The binder covers a largely helical surface of a DUF2218 domain-containing protein. One helical stretch of this target presents arginine, glutamine, lysine and a pair of histidines, while a second, with the loop that follows it, adds further basic residues and two phenylalanines. The binder is a 68-residue minibinder that meets this surface with its first two helices.

Target sequence: MTNPTTTSAAASVPTSHGSRYLQQLCKHWAHNLKVEFTADHGTVTFPKDARGADFPGDAVATFDAAADALTVRIDASSPEQLEALKGAVARHLDRFAFREAPLAFDWR

Starting binder sequence: QEYVSPRAQKIIDYLVELKKNFDDQAGGPVPVAFLRRTYREMLLADYGYSEEEAQRIFRVFLEKARAQ

This is the structural model for those sequences.
Amino acid sequence: MTNPTTTSAAASVPTSHGSRYLQQLCKHWAHNLKVEFTADHGTVTFPKDARGADFPGDAVATFDAAADALTVRIDASSPEQLEALKGAVARHLDRFAFREAPLAFDWR
Amino acid sequence: QEYVSPRAQKIIDYLVELKKNFDDQAGGPVPVAFLRRTYREMLLADYGYSEEEAQRIFRVFLEKARAQ
Repeated sequence: MTNPTTTSAAASVPTSHGSRYLQQLCKHWAHNLKVEFTADHGTVTFPKDARGADFPGDAVATFDAAADALTVRIDASSPEQLEALKGAVARHLDRFAFREAPLAFDWR
Repeated sequence: QEYVSPRAQKIIDYLVELKKNFDDQAGGPVPVAFLRRTYREMLLADYGYSEEEAQRIFRVFLEKARAQ
């Protein structure tokens, strides 16, 4: 669990299927959000006013897939935005990884 | 023969692709009940559709998935 005053966090999720989950997640979010991705790297931008919110600024989630792990980094504008995005990322990745879920998120 | 918007059609195409991924992970067709529950959540929470629109979109998805 990150310190309540921090606005960035990262997790390394053990999985041999990181590229699959990354691509499904990025394709999903591309319907509504600014997304850039390849098979092993992706960024998703969350507007500060997403879902009616009024956060101080935009947030970015960055995903990197390696053979044995999917790494996730969230850079948010506030601790509240960070906690909301941790939840959203975990929930969506668990959905796509349904045979492996729940995935082990060790947020640091 | 239900109408769906062009945006909904793009989402349905993605949902068909996602079903193939679920089937691959499961080693066979996933239950329709699993898809209904999972996709309803996405359509309502993530894509912003109403309950009625989500049900319509899911029906069109099923028709398209069966035609594959």

In the starting design, binder helix 1 runs from target Asn32 and His31 past Lys27 and Gln24 to Arg20, Phe96 and Phe98. Binder helix 2 meets target Phe98, Arg95, His92 and His28, and reaches Arg51 in a loop. All structures and binding outcomes described here are computed, not measured. Each mutant is made from, and compared with, the working design (the best so far), and its substitutions are carried forward only where stated. Substitutions always refer to the binder.

The p.Ile11Val + p.Phe34Trp mutant is predicted to lose affinity for the target. In the starting design, Ile11 on helix 1 rests against target His31, and Phe34 on helix 2 against target Phe98. Valine shortens the first side chain and tryptophan enlarges the second, so either could spoil a fit, but the mutant cannot be placed reliably enough to tell.

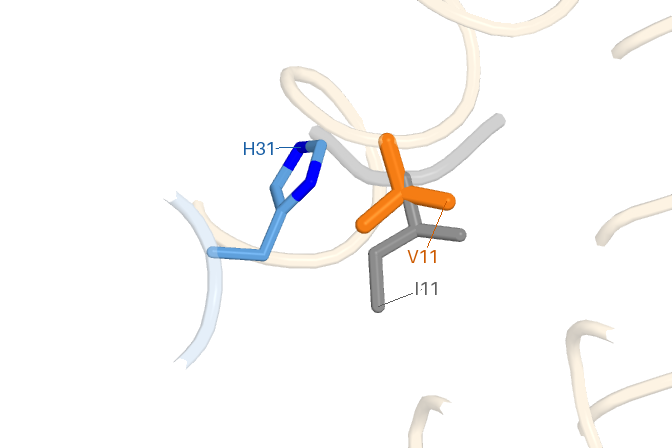
The p.Ile11Val site with target His31, showing the old side chain in gray, the new one in orange and the target residue in blue. Only one of the repeated predictions is pictured each time, with dashes for its possible hydrogen bonds; a bond that most other predictions lack is treated as absent in the text.

Scoring p.Leu18Lys + p.Asp24Ser suggests much poorer predicted binding. On helix 1, Leu18 lies against target Gln24 and Phe96, and Asp24 forms a salt bridge with target Arg20. The mutant has no dependable modelled pose. Adding a positive charge while removing a negative one is plausibly a poor match for so basic a surface.

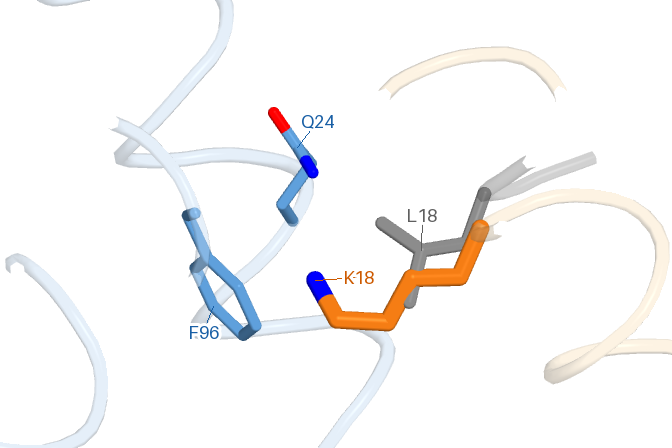
The p.Leu18Lys site with target Gln24 and Phe96.

According to the prediction, p.Asn21His + p.Ala45Glu makes the binder better at holding the target. Asn21 on helix 1 touches only target Arg20, whereas the larger histidine ring also reaches target Tyr21 and Gln24 and hydrogen-bonds to the Phe96 backbone. On helix 2, Glu45 keeps the backbone hydrogen bond that alanine makes to target Arg51, and binder Met42 and Tyr47 gain contacts with target His28. The wider reach and the added negative charge may both help. This mutant becomes the working design.

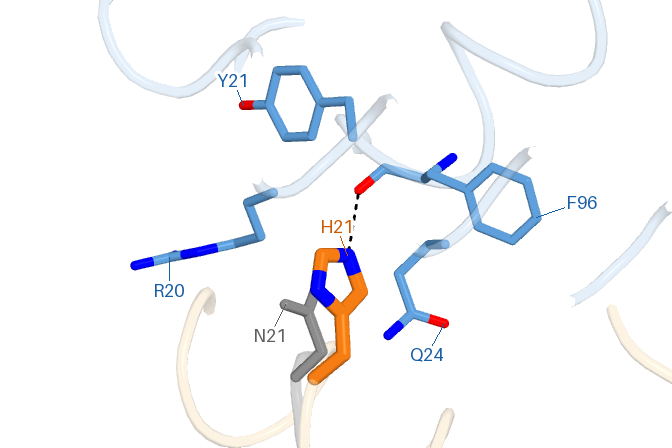
The p.Asn21His site with target Arg20, Tyr21, Gln24 and Phe96.

The p.Leu18Ile + p.Glu41Gln mutant is expected to lose much of its affinity. Isoleucine branches closer to the backbone than leucine, which may disturb the fit against target Gln24 and Phe96. Glutamine lacks the charge with which Glu41, on helix 2, pairs with target Arg95. No trustworthy pose emerges, so both explanations remain conjecture.

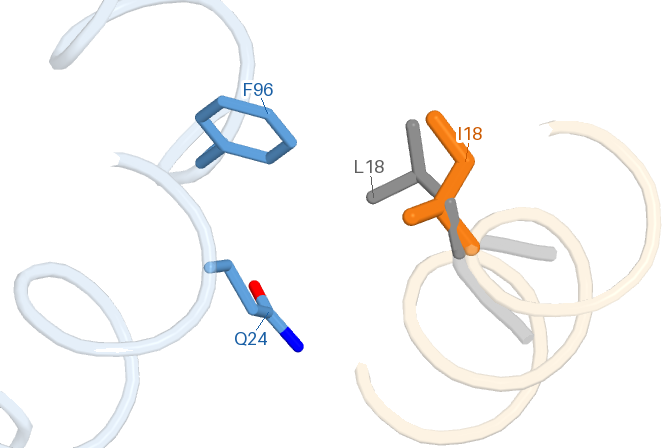
The p.Leu18Ile site with target Gln24 and Phe96.

Scoring p.Tyr14Phe + p.Leu18Asn suggests much better predicted binding. Tyr14 on helix 1 hydrogen-bonds to the side chain and backbone of target Gln24. Phenylalanine gives up those bonds, stays against target Lys27, His28 and His31, and now touches Phe96 too. One turn along, binder Asn18 supplies a hydrogen bond to target Gln24 while remaining against Phe96, and binder His21 exchanges its bond to the target Phe96 backbone for one to Gln24. Binder Glu17 also gains packing against target Lys27. The substitutions may be complementary, with asparagine taking over the polar role of the lost hydroxyl. Both enter the working design.

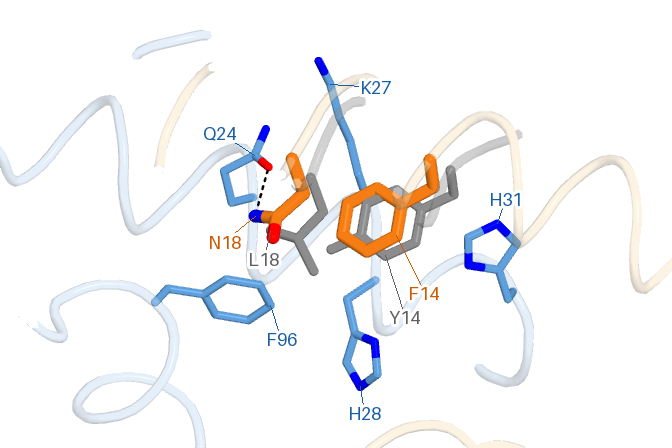
The p.Tyr14Phe + p.Leu18Asn sites with target Gln24, Lys27, His28, His31 and Phe96.

According to the prediction, p.Ser5Thr + p.Met42Asp makes the binder far worse at holding the target. Binder position 5 lies in a loop and makes no lasting contact with either side chain. Met42 on helix 2 fits against target His28, Arg95 and Phe96. Aspartate keeps the His28 contact and forms a salt bridge with Arg95, but neither it nor binder Phe14 now reaches target Phe96. The new ion pair appears to be a poor exchange for nonpolar packing.

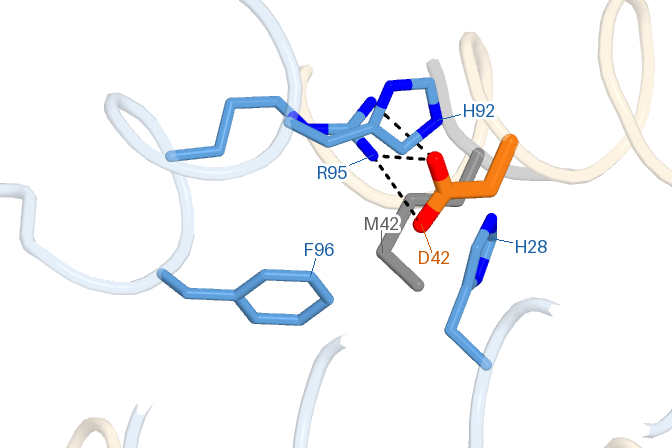
The p.Met42Asp site with target His28, His92, Arg95 and Phe96.

The p.Arg7Ser + p.Asp24Glu mutant is predicted to lose affinity. Arg7 hydrogen-bonds to target Asn32 and the His31 backbone, and the short serine makes neither bond. At the other end of helix 1, glutamate only grazes target Arg20, with which Asp24 forms a salt bridge. Binder Asp46 also loses its bridge to target Arg95. New contacts with target Phe98 and Arg51 seem not to make up for loosening both ends of the helix.

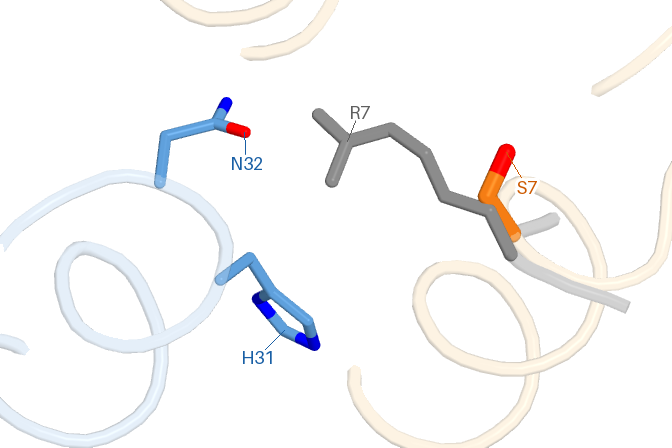
The p.Arg7Ser site with target His31 and Asn32.

Scoring p.Met42Ala + p.Glu63Ala points to much weaker predicted binding. Ala42 scarcely reaches target His28 and Arg95 and loses Phe96 altogether, whereas binder position 63, on helix 3, has no stable target contact before or after. The likelier cause is therefore the space left by the long, flexible methionine, although binder Val30 does gain a contact with target Phe98.

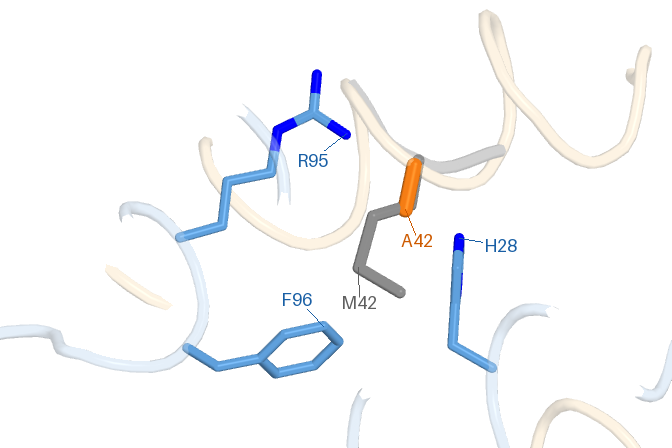
The p.Met42Ala site with target His28, Arg95 and Phe96.

According to the prediction, p.Glu17Asp + p.Val30Arg leaves the binder with a far weaker hold. Shortening Glu17 on helix 1 preserves its salt bridge to target Lys27 and adds a hydrogen bond to target Gln24, but removes its packing along the lysine. Arg30, in a binder loop, settles against target Phe98, which valine hardly touches, while binder Phe34 loses that ring. Either loss of packing, or the added positive charge, could be responsible.

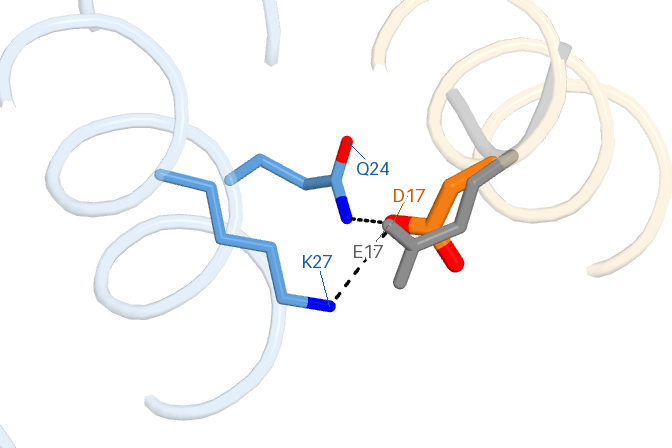
The p.Glu17Asp site with target Gln24 and Lys27.

The p.Lys10Ser + p.Glu63Arg mutant is expected to gain affinity for the target. Lys10 on helix 1 only brushes target His31, whereas serine hydrogen-bonds to it. A small neutral hydroxyl plausibly suits this histidine better than a long cation does. Binder Glu17 loses its packing against target Lys27. Arg63 makes no persistent target contact, though an indirect contribution cannot be excluded. Both substitutions join the working design.

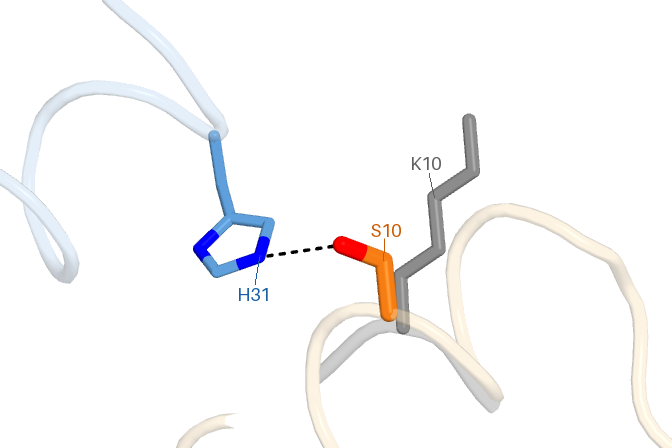
The p.Lys10Ser site with target His31.

Scoring p.Phe14Glu + p.Phe22His suggests much poorer predicted binding. In the working design, Phe14 nestles among target Gln24, Lys27, His28, His31 and Phe96, and Phe22, further along helix 1, spans target Phe96 and Phe98. Glu14 hydrogen-bonds to target His31 and the His28 backbone but packs only against Lys27. His22 keeps target Phe98 and bonds to the Arg95 backbone. Neither reaches target Phe96, and binder Arg7, Ser10 and Glu17 each lose a hydrogen bond, so the new polar contacts appear not to replace the lost packing.

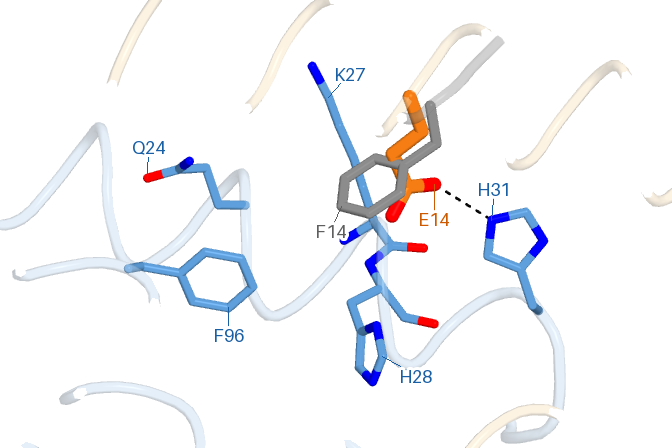
The p.Phe14Glu site with target Gln24, Lys27, His28, His31 and Phe96.

According to the prediction, p.Glu41Asp + p.Met42Glu makes the binder worse at holding the target. The shorter Asp41 loses the salt bridge to target Arg95. Glu42 takes up that pairing, lies against target His28 and Arg95 and hydrogen-bonds to the histidine, but misses Phe96, as binder Asn18 and Phe22 now also do. Glutamate seems to mimic the length of methionine without supplying its nonpolar tip.

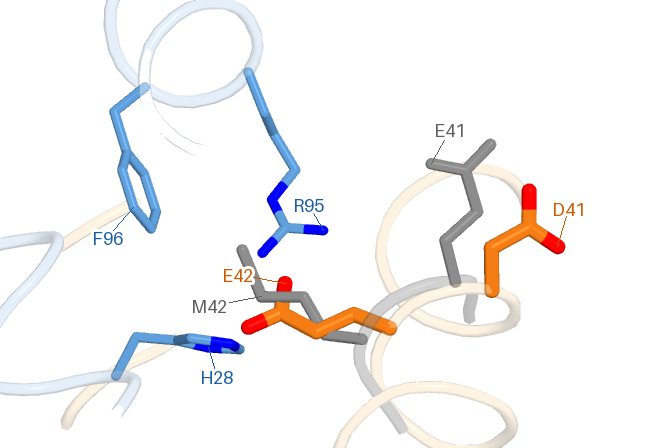
The p.Glu41Asp + p.Met42Glu sites with target His28, Arg95 and Phe96.

The p.Glu45Trp + p.Asp46Leu mutant is predicted to suffer a large loss of affinity. Asp46 on helix 2 sits at the centre of a polar network, with hydrogen bonds to target His28 and His92, a salt bridge to Arg95 and a backbone bond to Asn32. A leucine side chain can make none of these bonds, and tryptophan adds bulk and removes a charge near target Arg51. The mutant yields no reliable pose in which to examine either effect.

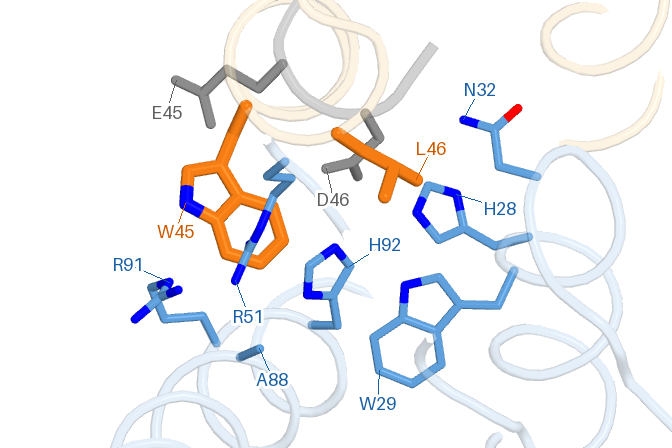
The p.Glu45Trp + p.Asp46Leu sites with target His28, Trp29, Asn32, Arg51, Ala88, Arg91 and His92.

Scoring p.Phe14Tyr + p.Phe22Arg indicates far poorer predicted binding. Tyr14 regains its hydrogen bond to the target Gln24 backbone but leaves Phe96. Arg22 keeps target Phe96 and bonds to the Arg95 backbone, yet loses Phe98 and brings a positive charge to a basic region. Binder Gln25 shifts from target Arg20 and Phe96 toward target His17 and Tyr21. Reduced coverage of the two target phenylalanines is a plausible cause, to which both substitutions contribute.

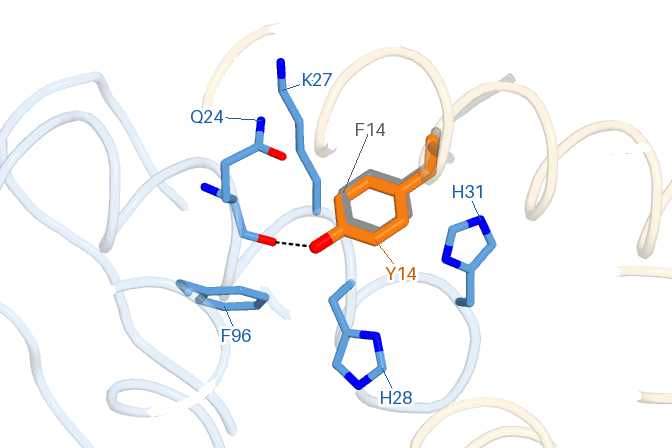
The p.Phe14Tyr site with target Gln24, Lys27, His28, His31 and Phe96.

According to the prediction, p.Phe14Gln + p.Phe22Trp greatly weakens the binder's hold. Gln14 touches target Lys27 and hydrogen-bonds to His31, but gives up the ring's contacts with Gln24, His28 and Phe96. Trp22 lies against target Arg95 and Phe98 and bonds to the Arg95 backbone, yet also leaves Phe96. An aromatic residue at position 22 thus does not ensure the same packing, although its effect cannot be separated from that of Gln14.

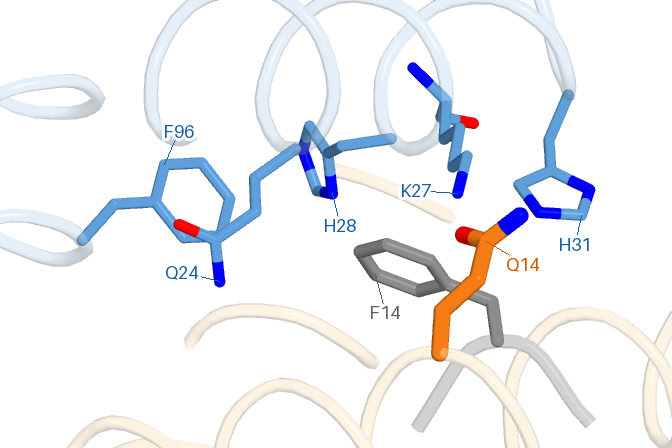
The p.Phe14Gln site with target Gln24, Lys27, His28, His31 and Phe96.

The p.Phe34Glu + p.Glu41Pro mutant is expected to keep roughly the affinity of the working design. Glu34 retains the contact with target Phe98 and adds a salt bridge to target Arg99. Pro41 rests against target Arg95 but cannot pair with its charge. One salt bridge may simply offset the other, even though proline usually strains a helix. The working design is unchanged.

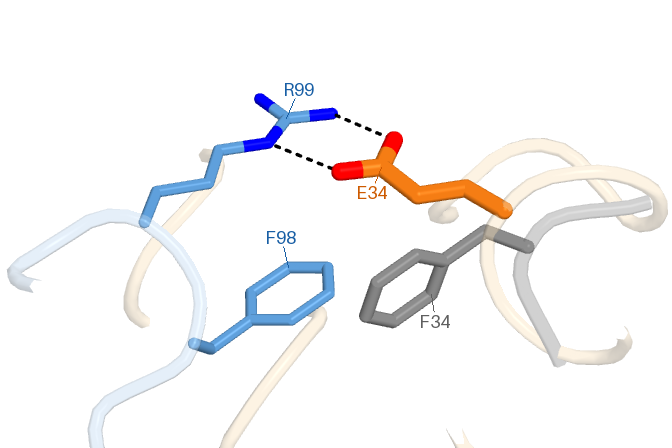
The p.Phe34Glu site with target Phe98 and Arg99.

Scoring p.Glu17Asp + p.Asp46Leu suggests much poorer predicted binding. The first substitution shortens a side chain that bonds to target Gln24 and Lys27, and the second removes the carboxylate held among target His28, His92 and Arg95. The binder again cannot be placed with confidence. Both mutants carrying Leu46 share this result, which implicates the loss of Asp46, though neither tests it alone.

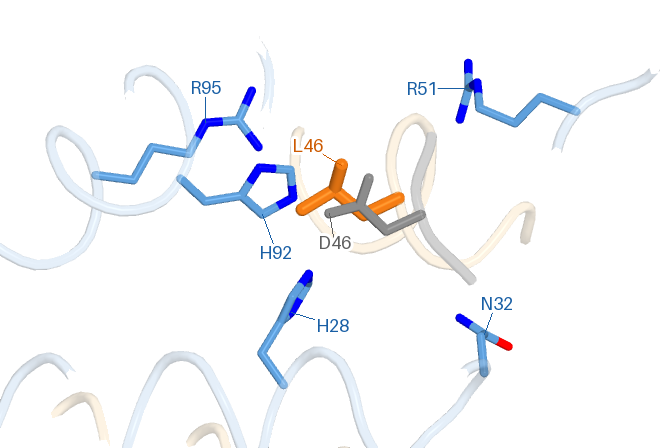
The p.Asp46Leu site with target His28, Asn32, Arg51, His92 and Arg95.

According to the prediction, p.His21Asp + p.Phe22Leu makes the binder worse at holding the target. Asp21 still lies against target Arg20 and Gln24, but trades the histidine's hydrogen bonds to both for a salt bridge to Arg20. Leu22 makes only glancing contact with target Arg95, Phe96 and Phe98. Hydrophobic character without the breadth of a ring may be insufficient here, even with binder Gln25 and Ala26 gaining contacts to target Phe98.

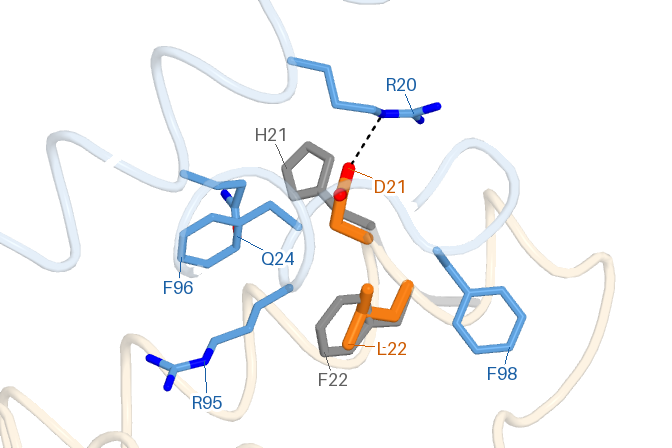
The p.His21Asp + p.Phe22Leu sites with target Arg20, Gln24, Arg95, Phe96 and Phe98.

The p.Phe22Val + p.Glu45Gln mutant is predicted to lose a great deal of affinity. The small Val22 reaches target Phe98 but not Phe96, and Gln45 loses the backbone hydrogen bond to target Arg51. Binder His21 no longer bonds to target Gln24, and binder Gln25 exchanges contacts with target Arg20 and Phe96 for bonds to Tyr21 and Ala97. Lost aromatic packing and lost negative charge may both matter.

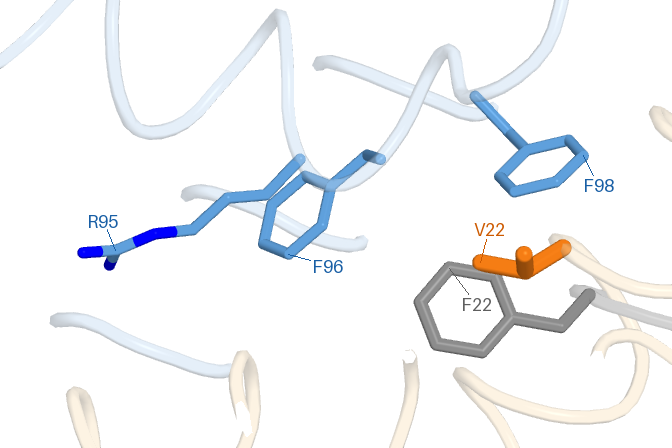
The p.Phe22Val site with target Arg95, Phe96 and Phe98.

The best design overall carries p.Lys10Ser + p.Tyr14Phe + p.Leu18Asn + p.Asn21His + p.Ala45Glu + p.Glu63Arg. It is predicted to bind far better than the starting design, and its interface is modelled with confidence.

Final binder sequence: QEYVSPRAQSIIDFLVENKKHFDDQAGGPVPVAFLRRTYREMLLEDYGYSEEEAQRIFRVFLRKARAQ

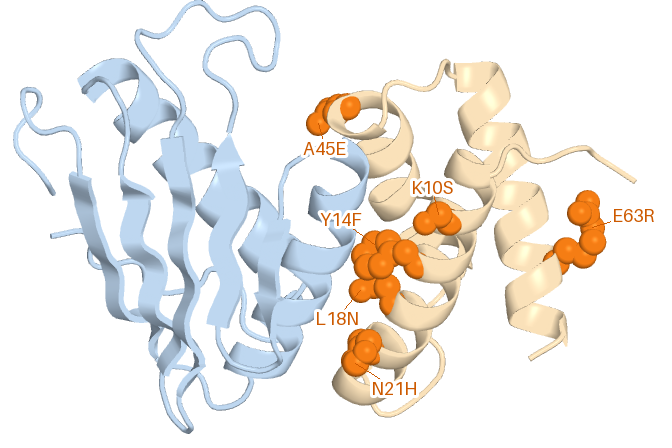
The final complex, with the target in pale blue, the binder in pale orange and side chains that differ from the start as orange spheres.

Because every mutant pairs two substitutions, preferences at single positions are inferences. The predictions favor a nonpolar centre in which binder Phe14, Phe22 and Met42 converge on target Phe96, with Phe14 and Met42 also covering target His28 and Phe22 extending to target Phe98. Beside this centre they favor acids facing basic residues, above all Asp46 among target His28, His92 and Arg95, supported by Glu17 at target Lys27 and Asp24 at target Arg20. Hydrogen-bonding side chains complete the interface: Arg7, Ser10 and Tyr47 around target His31, and His21 at target Arg20 and Gln24. Asn18 is favored in the company of Phe14, and Glu45 in that of His21, while binder positions 34 and 41 tolerate at least one joint change.

The predictions disfavor shrinking the three central side chains or making them polar or charged, even when a new hydrogen bond or salt bridge results. They also disfavor leucine in place of Asp46, and every mutant that adds lysine or arginine at the interface fares badly. What they favor is close nonpolar packing over target Phe96, surrounded by polar and acidic side chains of the length needed to meet their partners.